User: The target is acyl carrier protein from Pseudomonadota. Its site mixes acidic side chains with exposed hydrophobic ones, so a binder has to cover greasy surface without stranding charges away from water. How does this design go about it?

Target: MDTTIDRLRLLLAKDYALDPAALALDAPLDSLGIDSLALAELMFTIEDEFEVAIPGDPVPLRTVGDVVDYIDALVAAKQAGGAVGGVDAARAASNP

Starting binder: SPPEIKRAIKRELFRILRDRGVSPYIVRRARRLYRRVERRFERRGGKDRRYLLQLLLMLADAVAERLADEYPDAYRDVARLAEAIEERLRQ

A model of the two together, with the target as the first chain:
């Protein structure tokens, strides 16, 4: 199973009864019935599934692809913080 | 203090929703999201004031966006609450 997009499709299908094949990267979240409250709840579920931390800064997430990109960035920041240990650039990227 | 900040913002948010007649369905969903905020804050140690404010800002923004078309007066009040949270993040 591919990591981000396939796992996200599984979560969306499970939580929102959506057909995973219909979850193209360009699909708008609101066209899938995912309003701002549902998206915010989804973000907490993503934290649990991908073991990442959602920063408090607002991020405009309009499409499935936007969510995938956001998850990938969070996973990358987590791995850089855990793997590097001394790189100030990683601090700047992850500092709240 | 973080417990005082959390309670104050919760109280103000839900007072706005009540006073502006926002549907019980939206209020219930907002309350569920607040409990996710609370649980996440505690899981991260329960002491990081800036992190708490960031989570509460995300909550207020999500609620405001849900209200924008259907409840414009509630939207304005929640957006003002979000601005107050953002101001505290600058301090």
């Amino acid at each position: 199973m591919d990591t981000t997009i396939d796992r996200l499709r599984l979560l969306l299908a499970k939580d929102y009864a959506l057909d995973p094949a219909a979850l193209a990267l360009d699909a708008p979240l609101d066209s899938l019935g995912i309003d701002s409250l549902a998206l915010a709840e989804l973000m907490f579920t993503i934290e649990d599934e991908f073991e990442v931390a959602i920063p408090g800064d607002p991020v405009p997430l309009r499409t499935v692809g936007d969510v995938v990109d956001y998850i990938d960035a969070l996973v990358a920041a987590k791995q850089a913080g855990g793997a590097v240990g001394g790189v100030d650039a990683a601090r700047a990227a992850s500092n709240p | 203090s973080p417990p005082e900040i959390k309670r104050a913002i919760k109280r103000e948010l839900f007072r706005i929703l009540r006073d502006r007649g926002v549907s019980p369905y939206i209020v219930r969903r907002a309350r569920r999201l607040y409990r996710r905020v609370e649980r996440r804050f505690e899981r991260r140690g329960g002491k990081d004031r800036r992190y708490l404010l960031q989570l509460l800002l995300m909550l207020a923004d999500a609620v405001a966006e849900r209200l924008a078309d259907e409840y414009p007066d509630a939207y304005r009040d929640v957006a003002r609450l979000a601005e107050a949270i953002e101001e505290r993040l600058r301090q």

Advisor: Mainly with its second and third helices. Arginines pair with the target's D35, E41, E47 and D48, while nonpolar residues meet its L37, A40 and F44. All structures and binding effects here are computed, with none measured. Each candidate is built on the best design so far, the incumbent, and compared with it.

User: Binder M58 rests on target F44, A62 on S36, and R66 pairs with D35. Should I expect M58P, A62D and R66E to boost binding?

Advisor: No, expect a steep decline, with no reliable bound structure. Proline may disrupt the helix and the new acids may repel D35, though their shares are unknown.

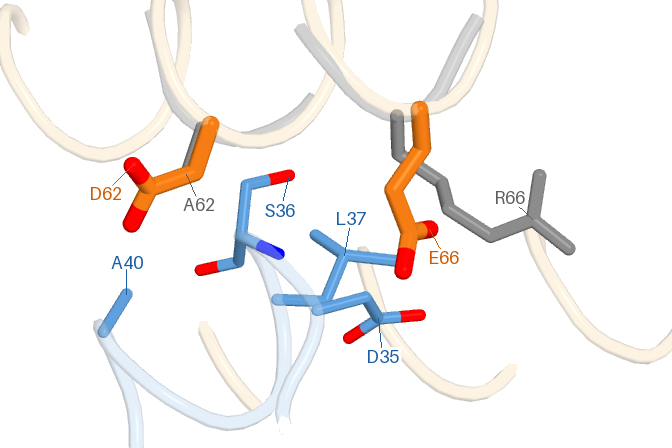
R66E and A62D overlaid on the earlier pose near target D35, S36, L37 and A40, with old side chains gray, new ones orange and target residues blue. Here and below, any dashes link polar atoms that lie close in one sampled model; the text follows the consensus of the predictions, so the two can differ.

User: Binder L33 contacts target A40, E41 and F44, R50 has no steady partner, and R66 pairs with D35. Following L33F, R50K and R66E, how does binding compare?

Advisor: It is predicted to be worse. F33 keeps the same neighbors and K50 stays free. E66 hydrogen-bonds to target S36 but puts negative charge beside D35, a plausible cost.

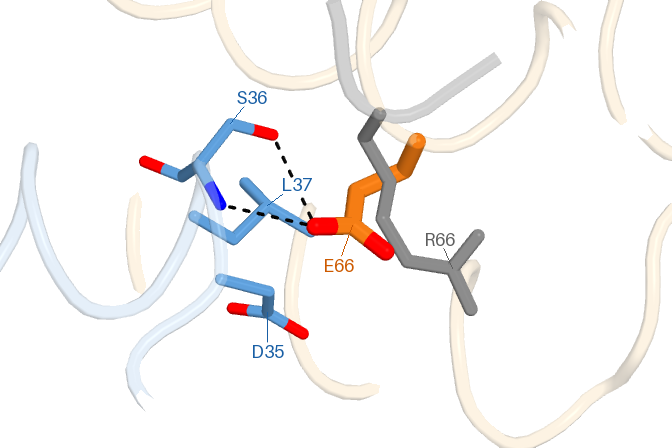
R66E beside target D35, S36 and L37.

User: Binder R44 grazes target A53, D61 has no steady contact, and A62 makes a backbone hydrogen bond to S36. Would R44F, D61Y and A62T be a gain or a loss?

Advisor: A predicted loss. Neither aromatic finds a partner. T62 keeps the bond and reaches target L37 and A40, while binder R43 loses its salt bridge to D48. Threonine's branching may fit poorly this close to the target.

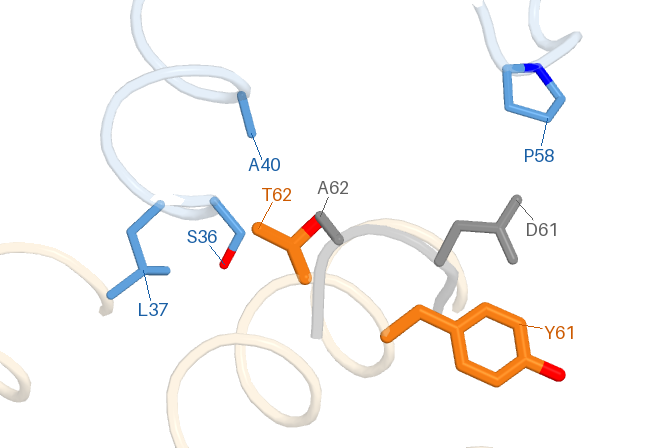
A62T and D61Y with target S36, L37, A40 and P58.

User: Binder I26 brushes target L37, R32 pairs with E41, and R40 lies against F44 while bridging E47 and D48. What happens with I26V, R32M and R40W?

Advisor: Binding probably deteriorates. V26 changes little, M32 disengages, and W40 touches target F44 and E47 without salt bridges. Binder R36 picks up E41, but that apparently cannot offset the lost charge pairs.

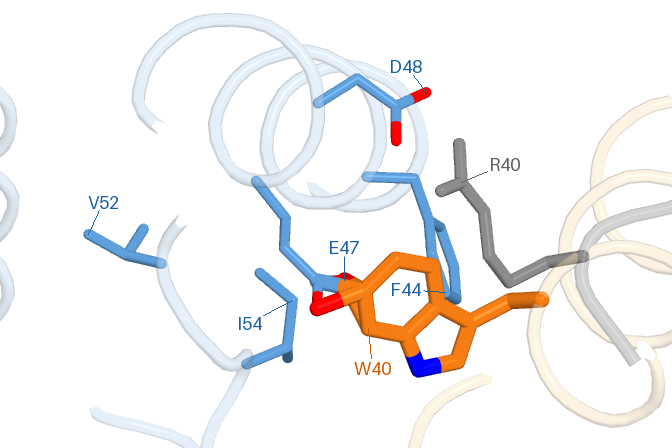
R40W among target F44, E47, D48, V52 and I54.

User: Binder R44 skims target A53, V63 contacts L37, and R66 pairs with D35. Is R44L, V63A and R66K an improvement or a regression?

Advisor: Neither; it is predicted to perform on par, so the incumbent stays. L44 is free, and A63 mostly withdraws from target L37 as binder A62 meets it. K66 preserves arginine's contacts, suggesting that either positive side chain serves.

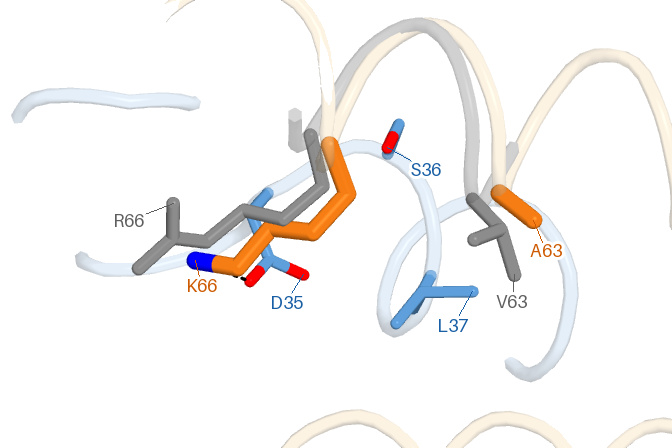
R66K and V63A near target D35, S36 and L37.

User: Binder L33 and V37 both touch target F44. Should I expect L33M and V37L to boost binding?

Advisor: No, expect a decline. M33 retains target A40, E41 and F44, but the binder's new L37 only grazes F44. Shape may matter more than added hydrophobic bulk here.

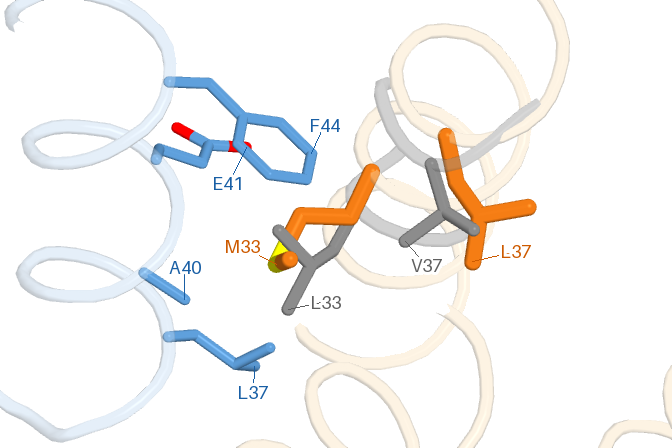
L33M and V37L against target L37, A40, E41 and F44.

User: Binder R40 bridges target E47 and D48, M58 rests on F44, and D61 is unengaged. Following R40K, M58V and D61N, how does binding compare?

Advisor: It is predicted to be better, and this becomes the incumbent. K40 keeps those bridges and hydrogen-bonds to target F44's backbone, V58 contacts F44 and G56, and N61 brushes G56 and P58. Binder R36 gains E41, and Y51 gains E47. Closer fit and less negative charge may both help, but no replacement is isolated.

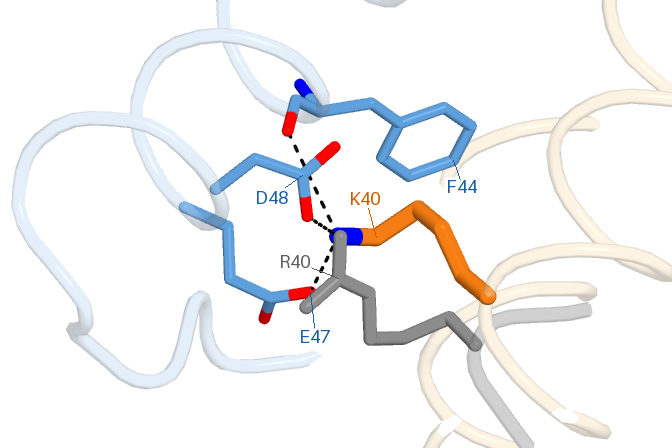
R40K with target F44, E47 and D48.

User: Binder R29 pairs with target D35, K40 with E47 and D48, and E65 touches S36. Would R29Y, K40I and E65T be a gain or a loss?

Advisor: A large predicted loss, with no dependable placement of the binder. There are no contacts to interpret, though isoleucine cannot replace lysine's salt bridges.

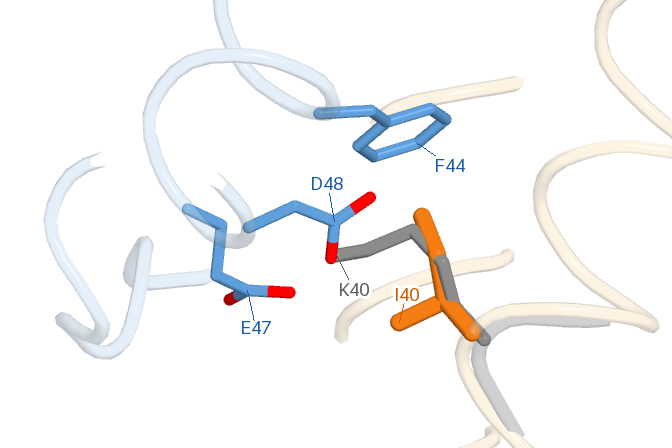
K40I overlaid on the earlier pose beside target F44, E47 and D48.

User: Binder L33 meets target A40, E41 and F44, and A62 sits against S36 and L37. What happens with L33F and A62R?

Advisor: Binding probably deteriorates sharply. The binder shifts: F33 adds target L37, while R62 leaves S36 and L37 for A40. Binder R29 loses its bridge to D35, and R36 loses those to E41 and D48. The extra bulk may push the helices out of position.

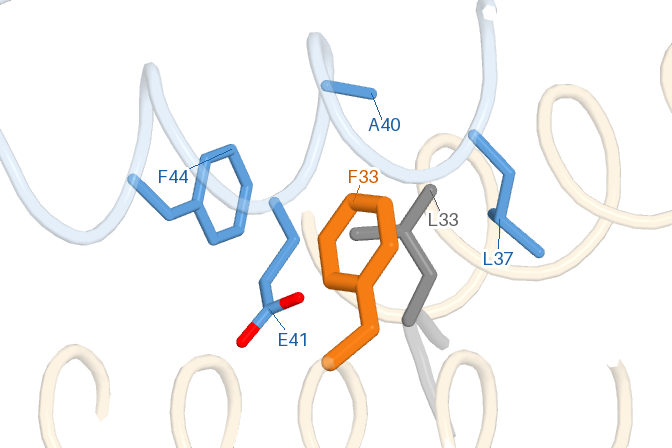
L33F among target L37, A40, E41 and F44.

User: Binder Q54 touches target G56, V58 touches F44 and G56, and E86 is free. Is Q54P, V58I and E86H an improvement or a regression?

Advisor: A predicted improvement, and all are carried forward. Binder P54 skims the target's I54, P55 and G56, I58 contacts A40, F44 and I54, and H86 hydrogen-bonds to D57. Trading an acid for a hydrogen-bond donor plausibly suits this acidic loop, though the credit cannot be divided.

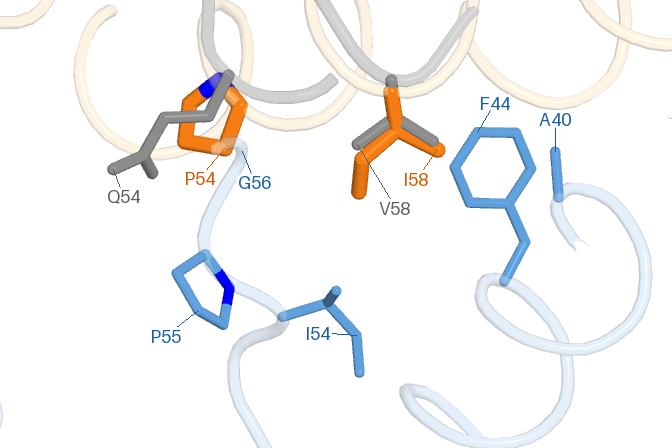
V58I and Q54P by target A40, F44, I54, P55 and G56.

User: Binder R29 pairs with target D35, E65 touches S36, and R90 is free. Should I expect R29E, E65A and R90H to boost binding?

Advisor: No, expect no change, so the incumbent stands. E29 loses the bridge, A65 hardly reaches target S36, and H90 hydrogen-bonds to D57. Either that bridge matters little or the changes offset one another.

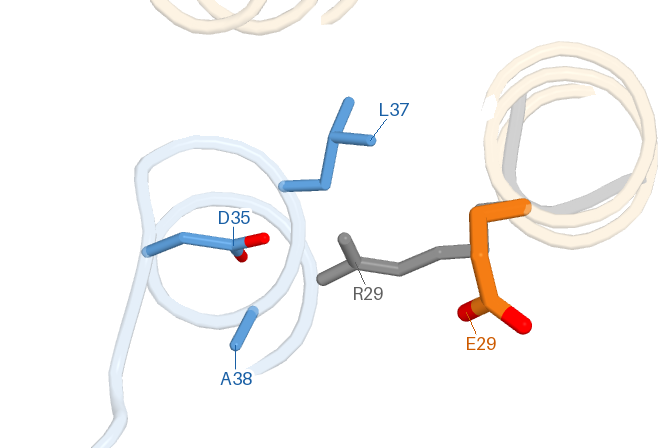
R29E near target D35, L37 and A38.

User: Binder R29 pairs with target D35, R32 with E41, and Y51 hydrogen-bonds to E47. Following R29F, R32K and Y51H, how does binding compare?

Advisor: It is predicted to be comparable, and nothing is kept. F29 lies against target L37, A38 and E41, and K32 holds E41. H51 disengages, while binder R44 pairs with E47. Nonpolar contact may substitute for charge at position 29.

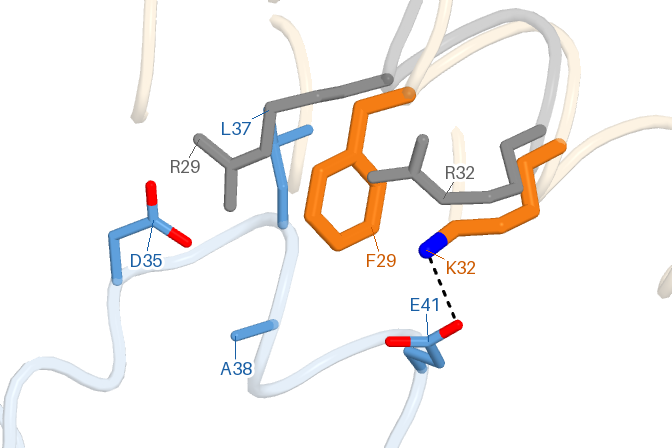
R29F and R32K with target D35, L37, A38 and E41.

User: Binder P54 skims the target's loop, L55 contacts F44, and A62 meets S36 and L37. Would P54S, L55Y and A62L be a gain or a loss?

Advisor: A predicted loss. S54 still skims the loop, Y55 adds a hydrogen bond to target E47, and L62 trades L37 for L39 and A40. The added contacts don't explain the result, though crowding is possible.

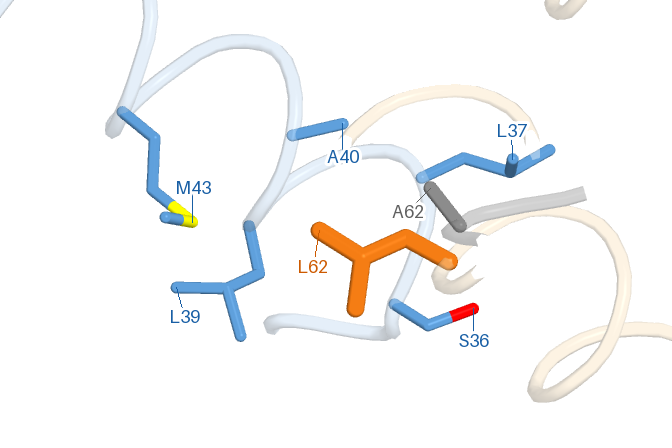
A62L among target S36, L37, L39, A40 and M43.

User: Binder R36 bridges target E41 and D48 and hydrogen-bonds to T45, K40 bridges E47 and D48, and P54 skims the loop. What happens with R36F, K40L and P54T?

Advisor: Binding probably deteriorates greatly. T54 changes little, but binder H86 loses target D57. F36 and L40 still cover F44 and nearby acids without pairing with them, and covering carboxylates with hydrocarbon is likely costly.

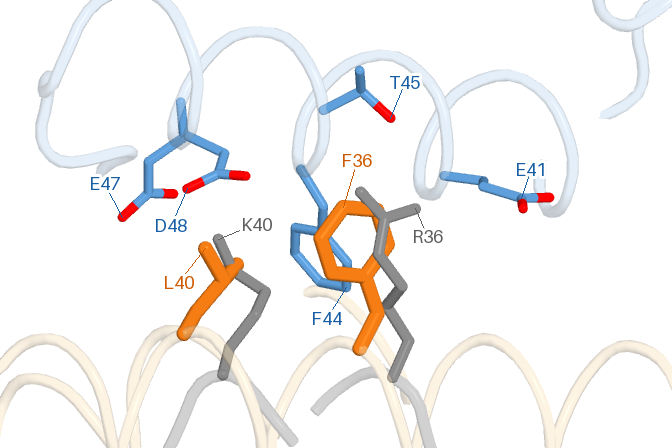
R36F and K40L over target E41, F44, T45, E47 and D48.

User: Binder R36 holds those same partners, Y51 bonds to target E47, and N61 brushes G56 and P58. Is R36V, Y51H and N61M an improvement or a regression?

Advisor: A predicted regression. V36 retains only target F44, H51 disengages, and M61 meets P58. Since Y51H also appears in an on-par candidate, losing arginine's polar contacts is the likelier cause.

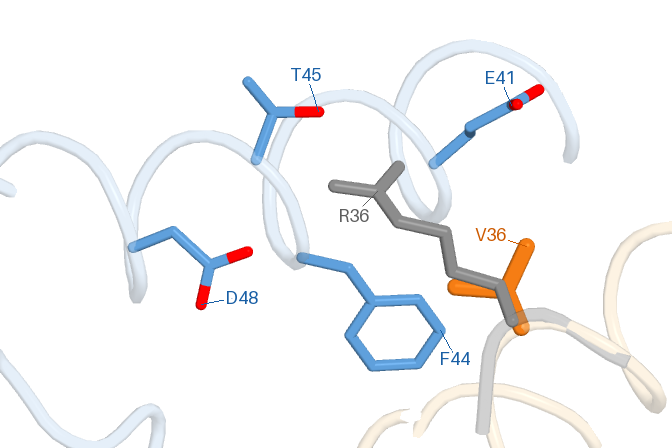
R36V near target E41, F44, T45 and D48.

User: Binder L56 has no steady target contact, and I58 meets target A40, F44 and I54. Should I expect L56E and I58V to boost binding?

Advisor: Yes, a boost is likely, giving a new incumbent. E56 stays free, V58 touches target A40, F44 and G56, and binder P54 settles against P55. Valine may let the loop sit closer. Yet V58I is part of an earlier gain, so neither side chain is clearly superior, and E56 could act indirectly.

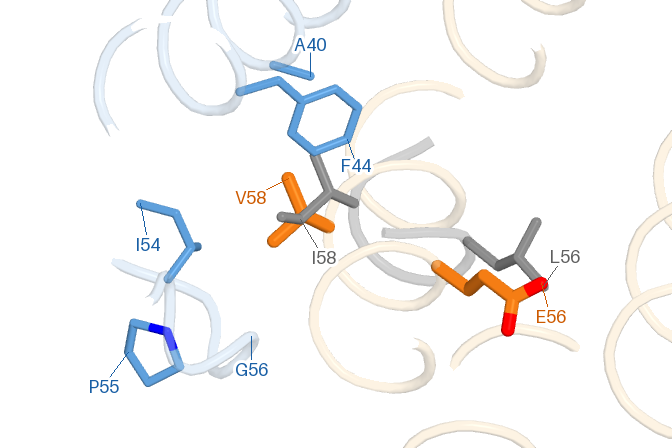
I58V and L56E with target A40, F44, I54, P55 and G56.

User: Binder R44 grazes target E47 and D48, and A62 meets S36 and L37. Following R44Q and A62E, how does binding compare?

Advisor: It is predicted to be much worse, and no trustworthy complex emerges. With R44L present in an on-par candidate, suspicion falls on forcing a larger, charged residue into alanine's tight space.

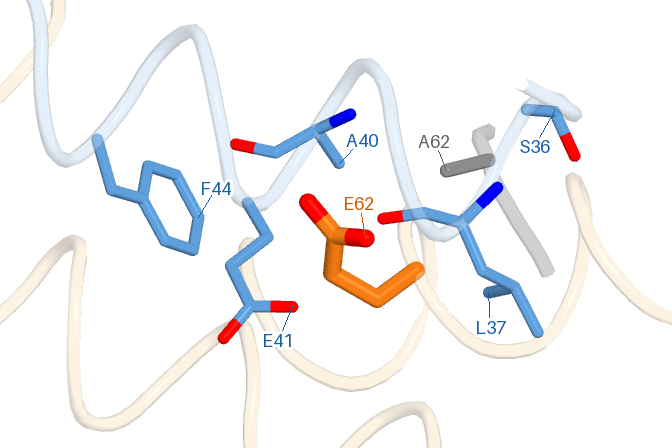
A62E overlaid on the earlier pose near target S36, L37, A40, E41 and F44.

User: Binder R36 bridges target E41 and D48, A62 meets S36 and L37, and R66 pairs with D35. Would R36F, A62S and R66N be a gain or a loss?

Advisor: A large predicted loss. S62 keeps alanine's contacts, but F36 forms no salt bridges and N66 offers target D35 only a hydrogen bond. Lost charge pairing is again the likely reason.

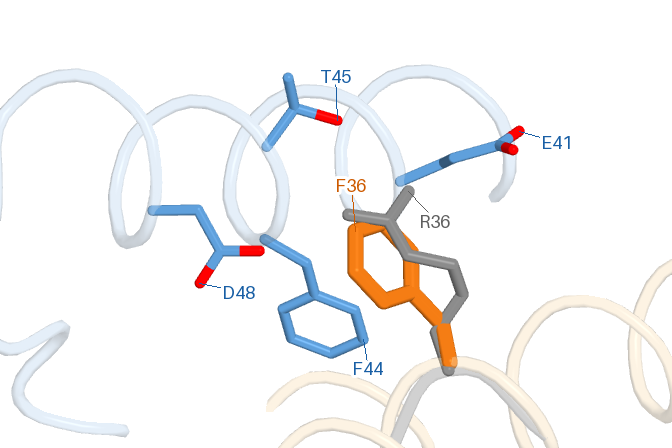
R36F against target E41, F44, T45 and D48.

User: Binder K40 bridges target E47 and D48 and bonds to F44's backbone, while H86 bonds to D57. What happens with K40R and H86N?

Advisor: Binding probably deteriorates sharply. R40 keeps the bridges, but the backbone bond passes to binder R36, and N86 loses target D57. Binder Y51 loses its bond to E47, and P54 and L57 loosen from the loop. Charge alone seems insufficient, though either replacement could be responsible.

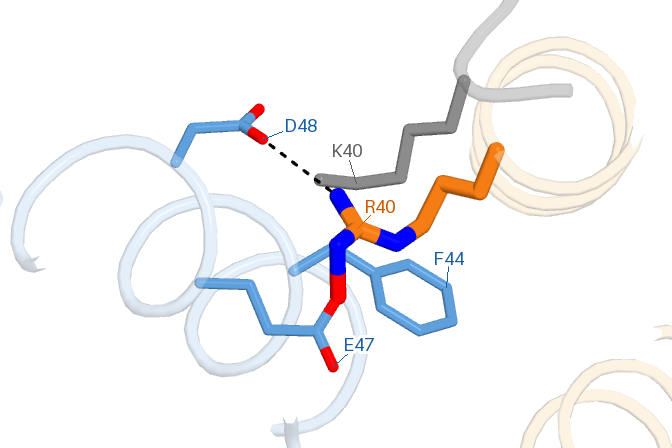
K40R beside target F44, E47 and D48.

User: Which design comes out best, and what does this target want?

Advisor: The best carries R40K, Q54P, L56E, M58V, D61N and E86H. It is predicted to bind far better than the start, with a confidently modelled interface.

Final binder: SPPEIKRAIKRELFRILRDRGVSPYIVRRARRLYRRVERKFERRGGKDRRYLLPLELVLANAVAERLADEYPDAYRDVARLAEAIHERLRQ

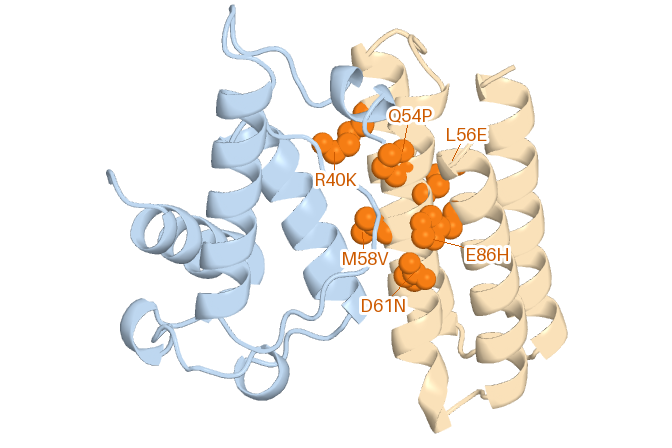
The final complex, with the target pale blue, the binder pale orange and side chains that differ from the start as orange spheres.

The predictions favor a compact hydrophobic center edged with positive charge. Binder L33, V37, L55 and valine or isoleucine at 58 surround target F44, while A62 fits against S36 and L37. Binder R36 and K40 pair with target E41, E47 and D48, and arginine or lysine at 66 serves D35. Binder P54 and H86 extend contact to the target's loop at P55 and D57. Binder positions 29, 44 and 65 look more tolerant.

The predictions disfavor nonpolar residues at binder positions 36 and 40, loss of positive charge at 66, anything larger than alanine at 62, and phenylalanine or methionine at 33. Because replacements always come in groups, these preferences are inferred from recurring patterns.